Reading a nanobody interface on a bacterial DUF2288 protein

The starting design is a 118-residue nanobody that rests all three CDR loops against a bacterial DUF2288 domain-containing protein. Every structure and binding outcome here is computed, not measured.

Target: MAEHPSSIYAKLNLDSGKLTWQEMQPHFARGAIVRVAPGLDLIEVATVMAADETRTLSRWLRDGQVGRATATEARDWHERDPLFWAVVVAPWVLVQEIPSSTEMNDPSRSSPPR

Starting nanobody: QVQLVESGGGLVQPGGSLRLSCAASGFTFWIYFSIWVRQAPGKGPEWIAYIPFGNSTIRDDSTKGRFTISRDNAKNTLYLQMTSLKPEDTALYYCARLKFGDGTILYRGPGTQVTVSS

The predicted pose of the binder on its target:
Amino acid sequence: MAEHPSSIYAKLNLDSGKLTWQEMQPHFARGAIVRVAPGLDLIEVATVMAADETRTLSRWLRDGQVGRATATEARDWHERDPLFWAVVVAPWVLVQEIPSSTEMNDPSRSSPPR
Amino acid sequence: QVQLVESGGGLVQPGGSLRLSCAASGFTFWIYFSIWVRQAPGKGPEWIAYIPFGNSTIRDDSTKGRFTISRDNAKNTLYLQMTSLKPEDTALYYCARLKFGDGTILYRGPGTQVTVSS
């Protein structure tokens, strides 16, 4: 029986976590990083992928809101060393940059923003 | 509509080479996990190659080093380069698009026959 999207969302939200750029680098090097724009909900994107909602995902890809991480982006990340929210939807690691504040004790670090 | 269509199979002698193609349409090709599967007569399907990130692959020992998968995202096409072919490589070869996360096959093509015989 197909799993309900809200159930998928909850499971993926529990599986999400923070990565440093250093932790992200091996995934980028093997080409596994999918970047999610700041205006989207990372877990919703992951849910749409896991639920095989081809039309919605195609729209985000066309609009540039979801895309494979580029070398230009990786160079920028290497220079700025930001933190990321991340969730795995195999074979991809979906990441969303946590807005810059330089606060290492940011209280939002346990969950991605909505 | 999601479609996958394979080509490039045929009759080849042992030690020969073939390059199989899988033309994809109806979806944004680069983001989906795609694999090659083969099925010999009277046997179950065998996953032989996949590529999420380039033309290199992680494979079981039975095909390691002889088969290379690659893709051309501008043409929405997946390739399987086969070398040093052996009679036991005789099978129907097809490509498949997997479901994200769990790896079940959601779509497959009709396949292309590879026959390795003297």

Numbering runs sequentially along each chain, without an antibody scheme. The binder's Trp30, Ile31, Phe53 and Phe100 gather around target Trp92, on a largely hydrophobic surface that includes Leu57, Leu61 and Pro91. Binder Arg97 forms a salt bridge with target Asp52. Each candidate is compared with its parent, the best design so far.

1. G101I/Y107K ranks far worse. In the parent's CDR3, Gly101 makes a backbone hydrogen bond with target Ala90, while Tyr107 only grazes target Asp52. The candidate cannot be placed reliably, so neither mutation can be singled out.

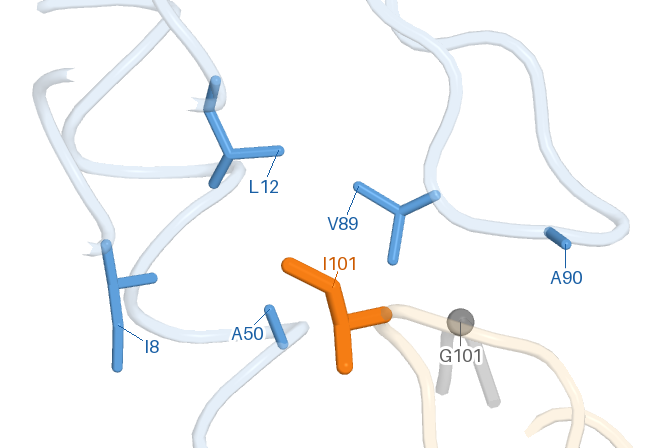
G101I, with the old residue in gray, the new in orange, and target residues including Val89 and Ala90 in blue. Here and below, any dashes link polar atoms that lie close in one sampled model; the text follows the consensus of the predictions, so the two can differ.

2. With Y32R/G101F, predicted binding is greatly reduced. Tyr32 in CDR1 has only marginal contact to lose. A new charge there, or a ring beside target Ala90, may disturb the fit, but the pose is too uncertain to tell.

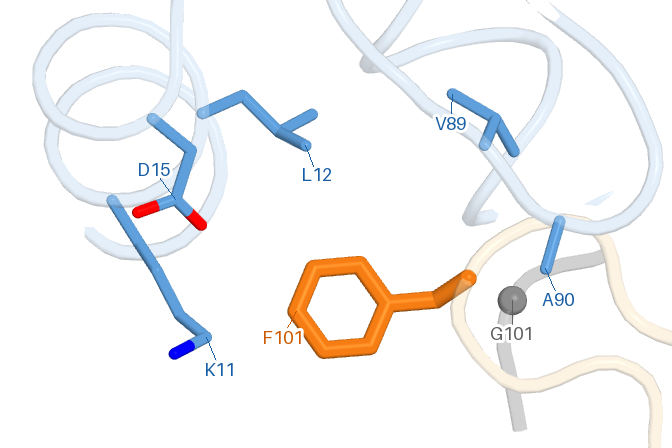
G101F near target Leu12, Val89 and Ala90.

3. W30E/F100L is a much poorer predicted binder. The parent's Trp30 lies against target Leu61, Gly67, Arg68 and Trp92, and its Phe100 against Met49, Leu57, Val89 and Trp92. Removing both aromatics probably costs substantial packing, and no dependable pose emerges.

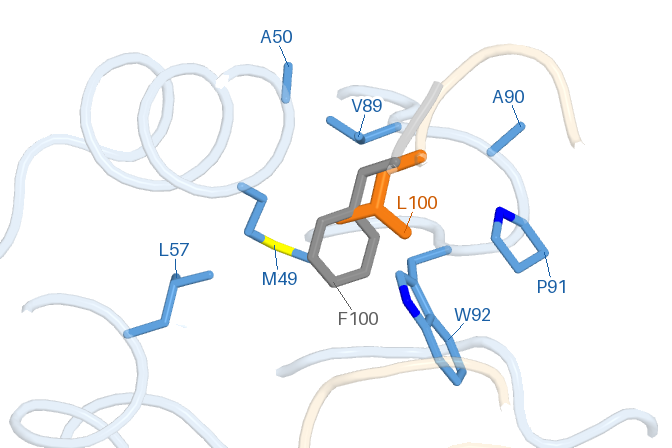
F100L among target Met49, Leu57, Val89 and Trp92.

4. T28I/L106K ranks better and becomes the parent. In CDR1, Ile28 keeps threonine's contact with target Leu61 and adds Ser58. In CDR3, Lys106 replaces leucine's packing against target Asp52 with a salt bridge. Either change could account for the gain.

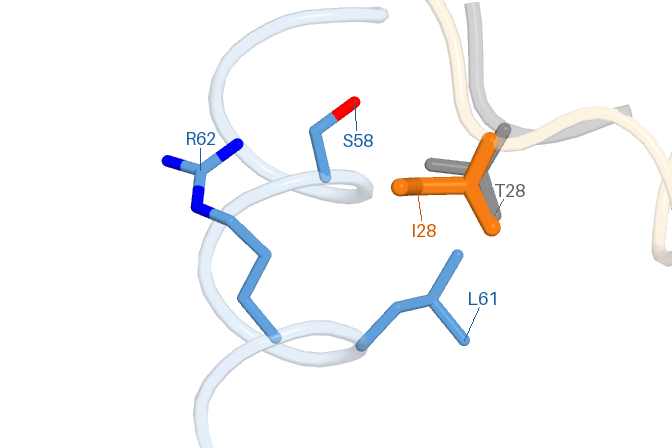
T28I beside target Ser58, Leu61 and Arg62.

5. Predicted affinity increases with S34M/K106L, and both mutations carry forward. Restoring Leu106 trades the salt bridge for packing against target Asp52, which binder Lys99 now also meets. Neither serine nor methionine at binder position 34 contacts the target consistently. Met34 might support the loops, but the contacts do not settle the cause.

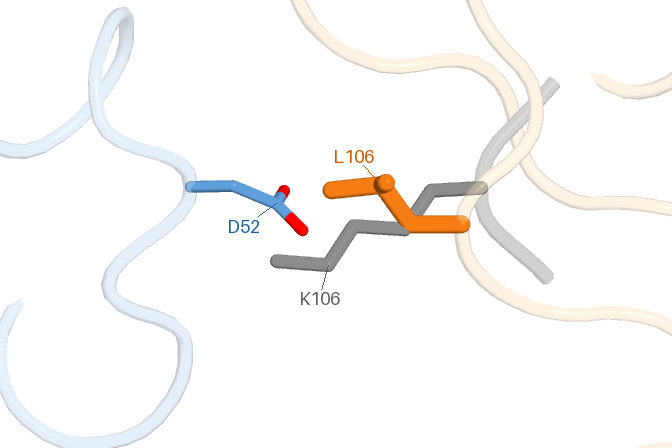
K106L next to target Asp52.

6. F27T/W30Q is expected to be a far weaker binder. The parent's Phe27 merely brushes target Thr54 and Ser58, so losing the well-packed Trp30 is the likelier cause, although Phe27 could help shape CDR1. The candidate's placement is unreliable.

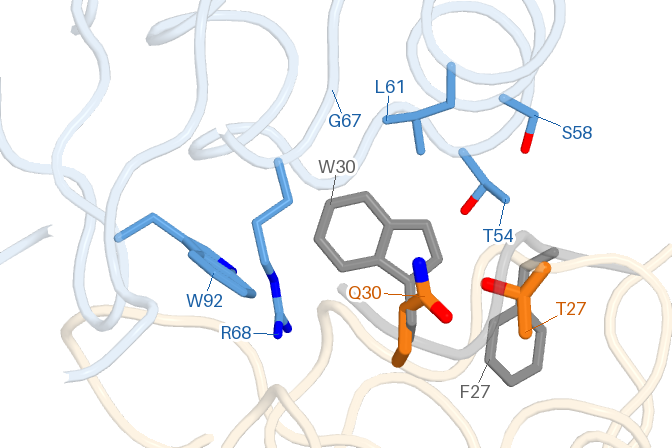
F27T/W30Q laid onto the parent's pose, near target Ser58, Leu61 and Trp92.

7. I31F/G101L leaves predicted binding essentially unchanged, and the parent stays. Phe31 retains isoleucine's contacts and reaches target Val34 and Met49. Leu101 keeps the backbone bond to target Ala90 while adding packing with Ala50 and Val89, and binder Phe100 gains target Pro91. The extra contacts bring no net benefit, but position 101 can evidently hold a side chain in this setting.

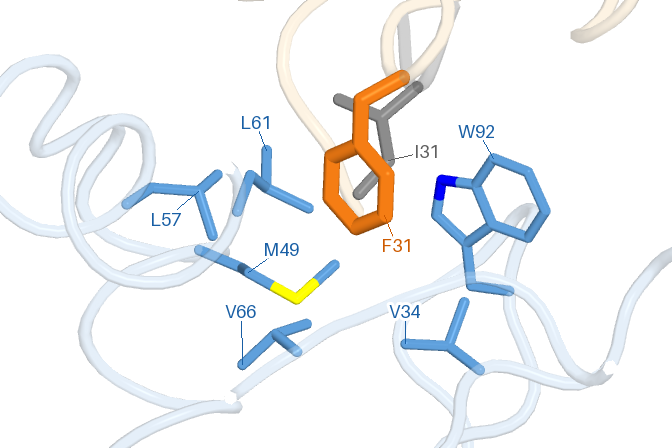
I31F among target Val34, Met49, Leu57 and Trp92.

8. G26Q/K99I sharply decreases predicted affinity. Binder position 26 still skims target Thr54, and position 99 still meets target Asp52, though binder Ile31 loses target Leu57. Removing a positive charge near an aspartate, or a flexible glycine from CDR1, could matter; the contacts alone explain little.

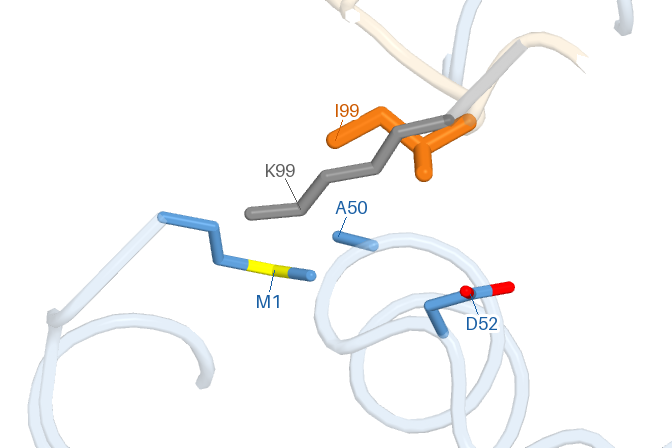
K99I near target Ala50 and Asp52.

9. L106R/Y107T ranks worse. Arg106 adds a salt bridge to its packing with target Asp52, but binder Lys99 loses its contact there, and Thr107 gives up tyrosine's light touch on target Asp52 and Thr54. An added charge pair does not guarantee a gain.

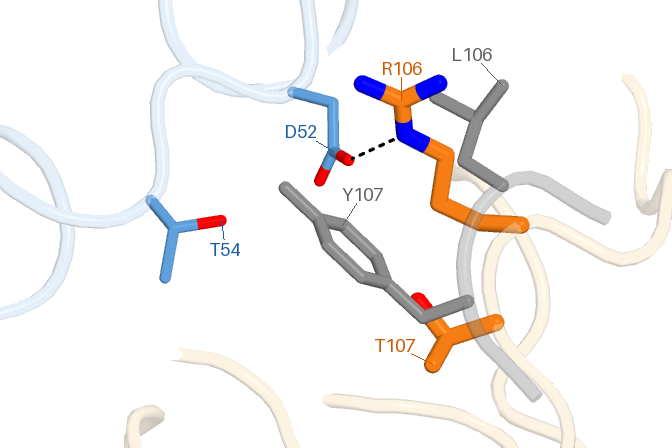
L106R/Y107T beside target Asp52 and Thr54.

10. Predicted binding falls steeply with I28Q/W30Y. Both parent residues lean on target Leu61, and the candidate has no trustworthy pose. A polar glutamine and a smaller aromatic ring plausibly cover this helix less well.

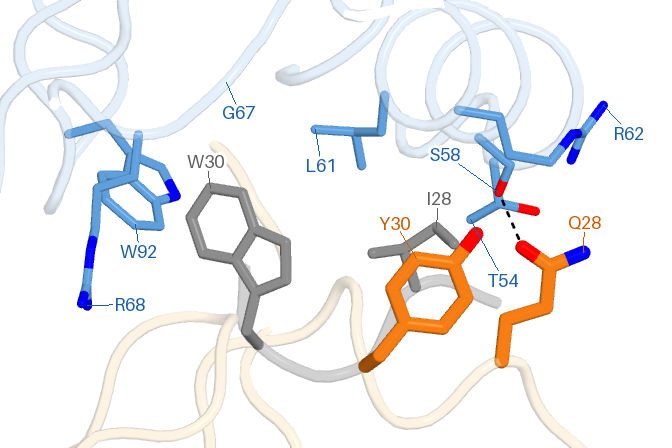
I28Q/W30Y near target Ser58, Leu61, Arg68 and Trp92.

11. W30Q/G101Y is a far poorer predicted binder. It removes the indole ring that meets target Trp92 and introduces bulk at the backbone link to target Ala90. Without a credible pose, the two effects cannot be separated.

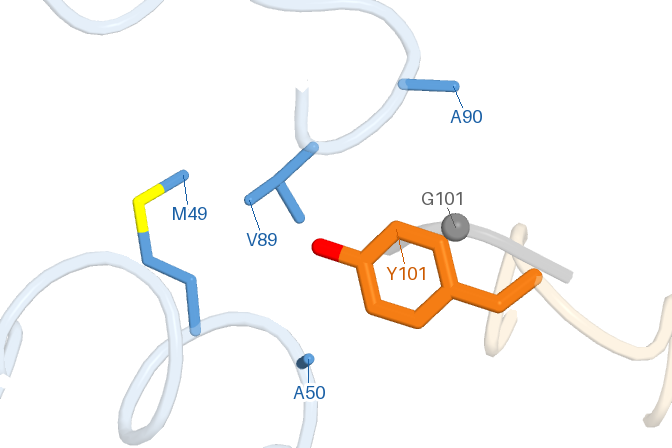
G101Y laid onto the parent's pose, near target Ala50, Val89 and Ala90.

12. W30H/F53T ranks far below the parent. Besides shrinking Trp30, it removes the CDR2 ring that covers target Gly31, Ala32, Pro91 and Trp92. No convincing arrangement is found, perhaps because the smaller, more polar replacements bury too little surface.

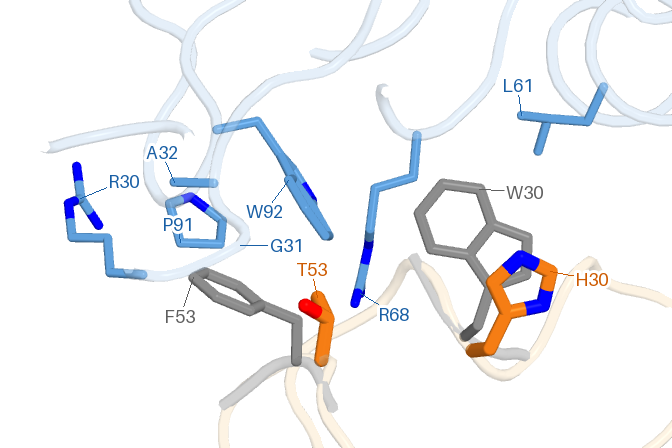
W30H/F53T laid onto the parent's pose, near target Ala32, Leu61, Pro91 and Trp92.

13. F33G/G54D is expected to be a much stronger binder and becomes the parent. Where Gly54 in CDR2 scarcely reaches target Arg68, Asp54 forms a salt bridge. Gly33 gives up phenylalanine's contact with target Pro91, but binder Pro52 now packs there. The charge pair, a closer seating of CDR2, or both may be responsible.

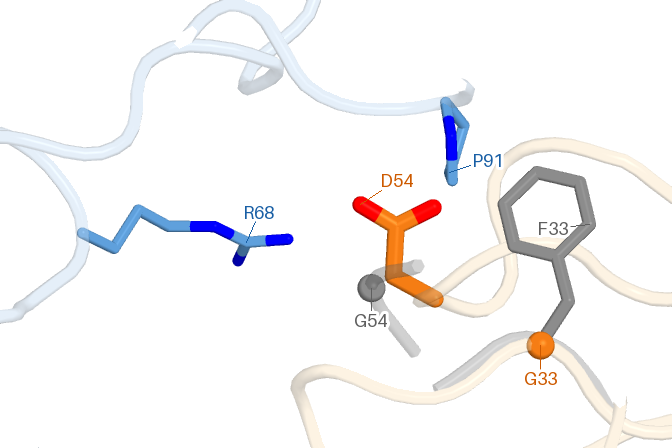
F33G/G54D with target Arg68 and Pro91.

14. I31F/Y32H reduces predicted binding. Phe31 extends the parent's contacts to target Val34, Met49 and Leu57, while His32 stays peripheral and binder Lys99 loses target Asp52. Again, broader packing at position 31 comes without an overall gain, though the partner mutation could mask one.

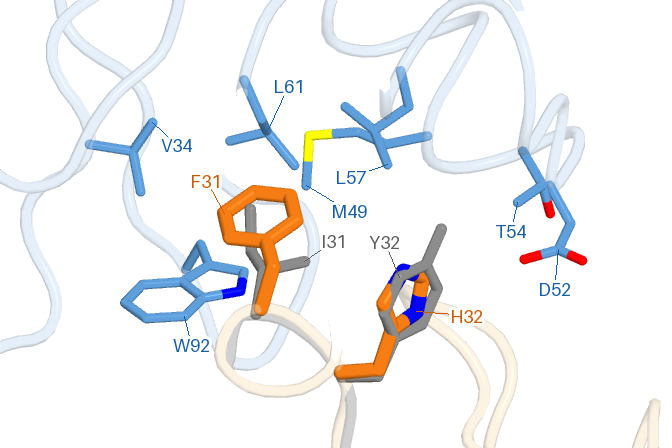
I31F/Y32H near target Val34, Met49, Asp52 and Trp92.

15. With F27N/F100V, predicted affinity decreases greatly. Asn27 gains hydrogen bonds to target Ser58, but Val100 no longer reaches target Leu57. Other contacts shift too: binder Ile31, Pro52 and Arg97 lose target Leu61, Pro91 and Thr54, respectively. The new polar contacts apparently cannot offset these losses.

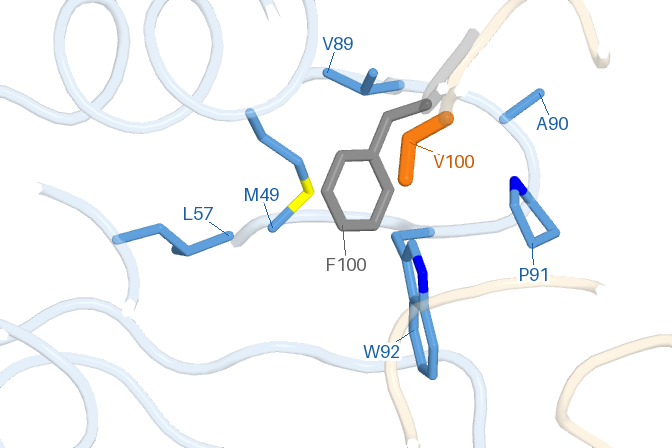
F100V among target Met49, Leu57, Val89 and Trp92.

16. P52M/R97L ranks much worse. Met52 keeps target Pro91 and adds Tyr9, whereas Leu97 loses both arginine's salt bridge to target Asp52 and its hydrogen bond to Thr54. That lost polar anchor is the likelier cause, though replacing proline may also alter CDR2.

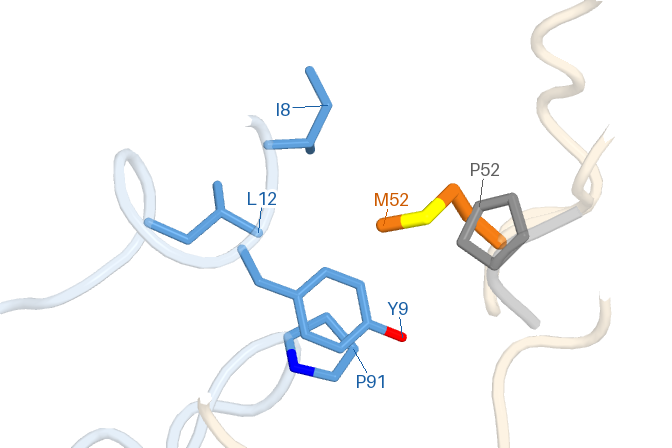
P52M near target Tyr9 and Pro91, with the parent laid onto the candidate's pose.

The best design is candidate 13, which carries T28I/F33G/S34M/G54D relative to the start. It ranks far better than the starting nanobody and has a confidently predicted interface.

Final nanobody: QVQLVESGGGLVQPGGSLRLSCAASGFIFWIYGMIWVRQAPGKGPEWIAYIPFDNSTIRDDSTKGRFTISRDNAKNTLYLQMTSLKPEDTALYYCARLKFGDGTILYRGPGTQVTVSS

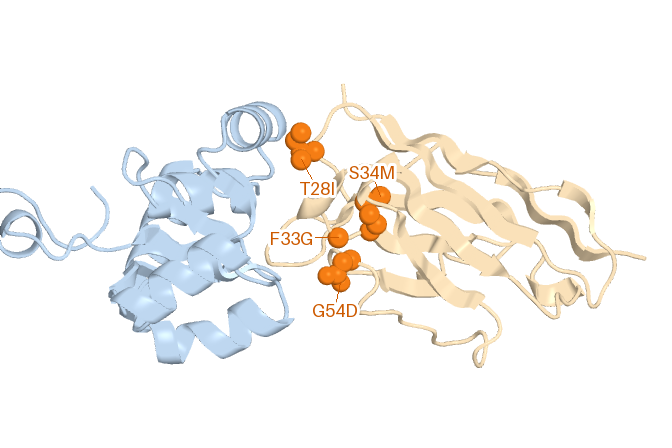
The final complex, with the target pale blue, the binder pale orange and side chains that differ from the start as orange spheres.

The predictions favor a hydrophobic center around target Trp92: tryptophan at binder position 30, phenylalanines at 53 and 100, and isoleucine at 31. Binder Ile28 extends the packing along the target's Leu61 helix, and binder Pro52 meets target Pro91. Backbone hydrogen bonds join binder Ile31 to target Trp92 and binder Gly101 to target Ala90.

Around that center, they favor complementary charges: binder Asp54 opposite target Arg68, and binder Arg97 opposite target Asp52, with the binder's Lys99 and Leu106 alongside. Binder Gly33 and Met34 accompany gains without steady contacts of their own.

Because the mutations come in pairs, advice on any single position is an inference. The predictions argue against replacing Trp30, shrinking Phe53 or Phe100, or removing the charge from Arg97 or Lys99. Glycine is the safest choice at 101, although leucine is tolerated alongside Phe31. Extra contacts alone are a poor reason to keep a mutation.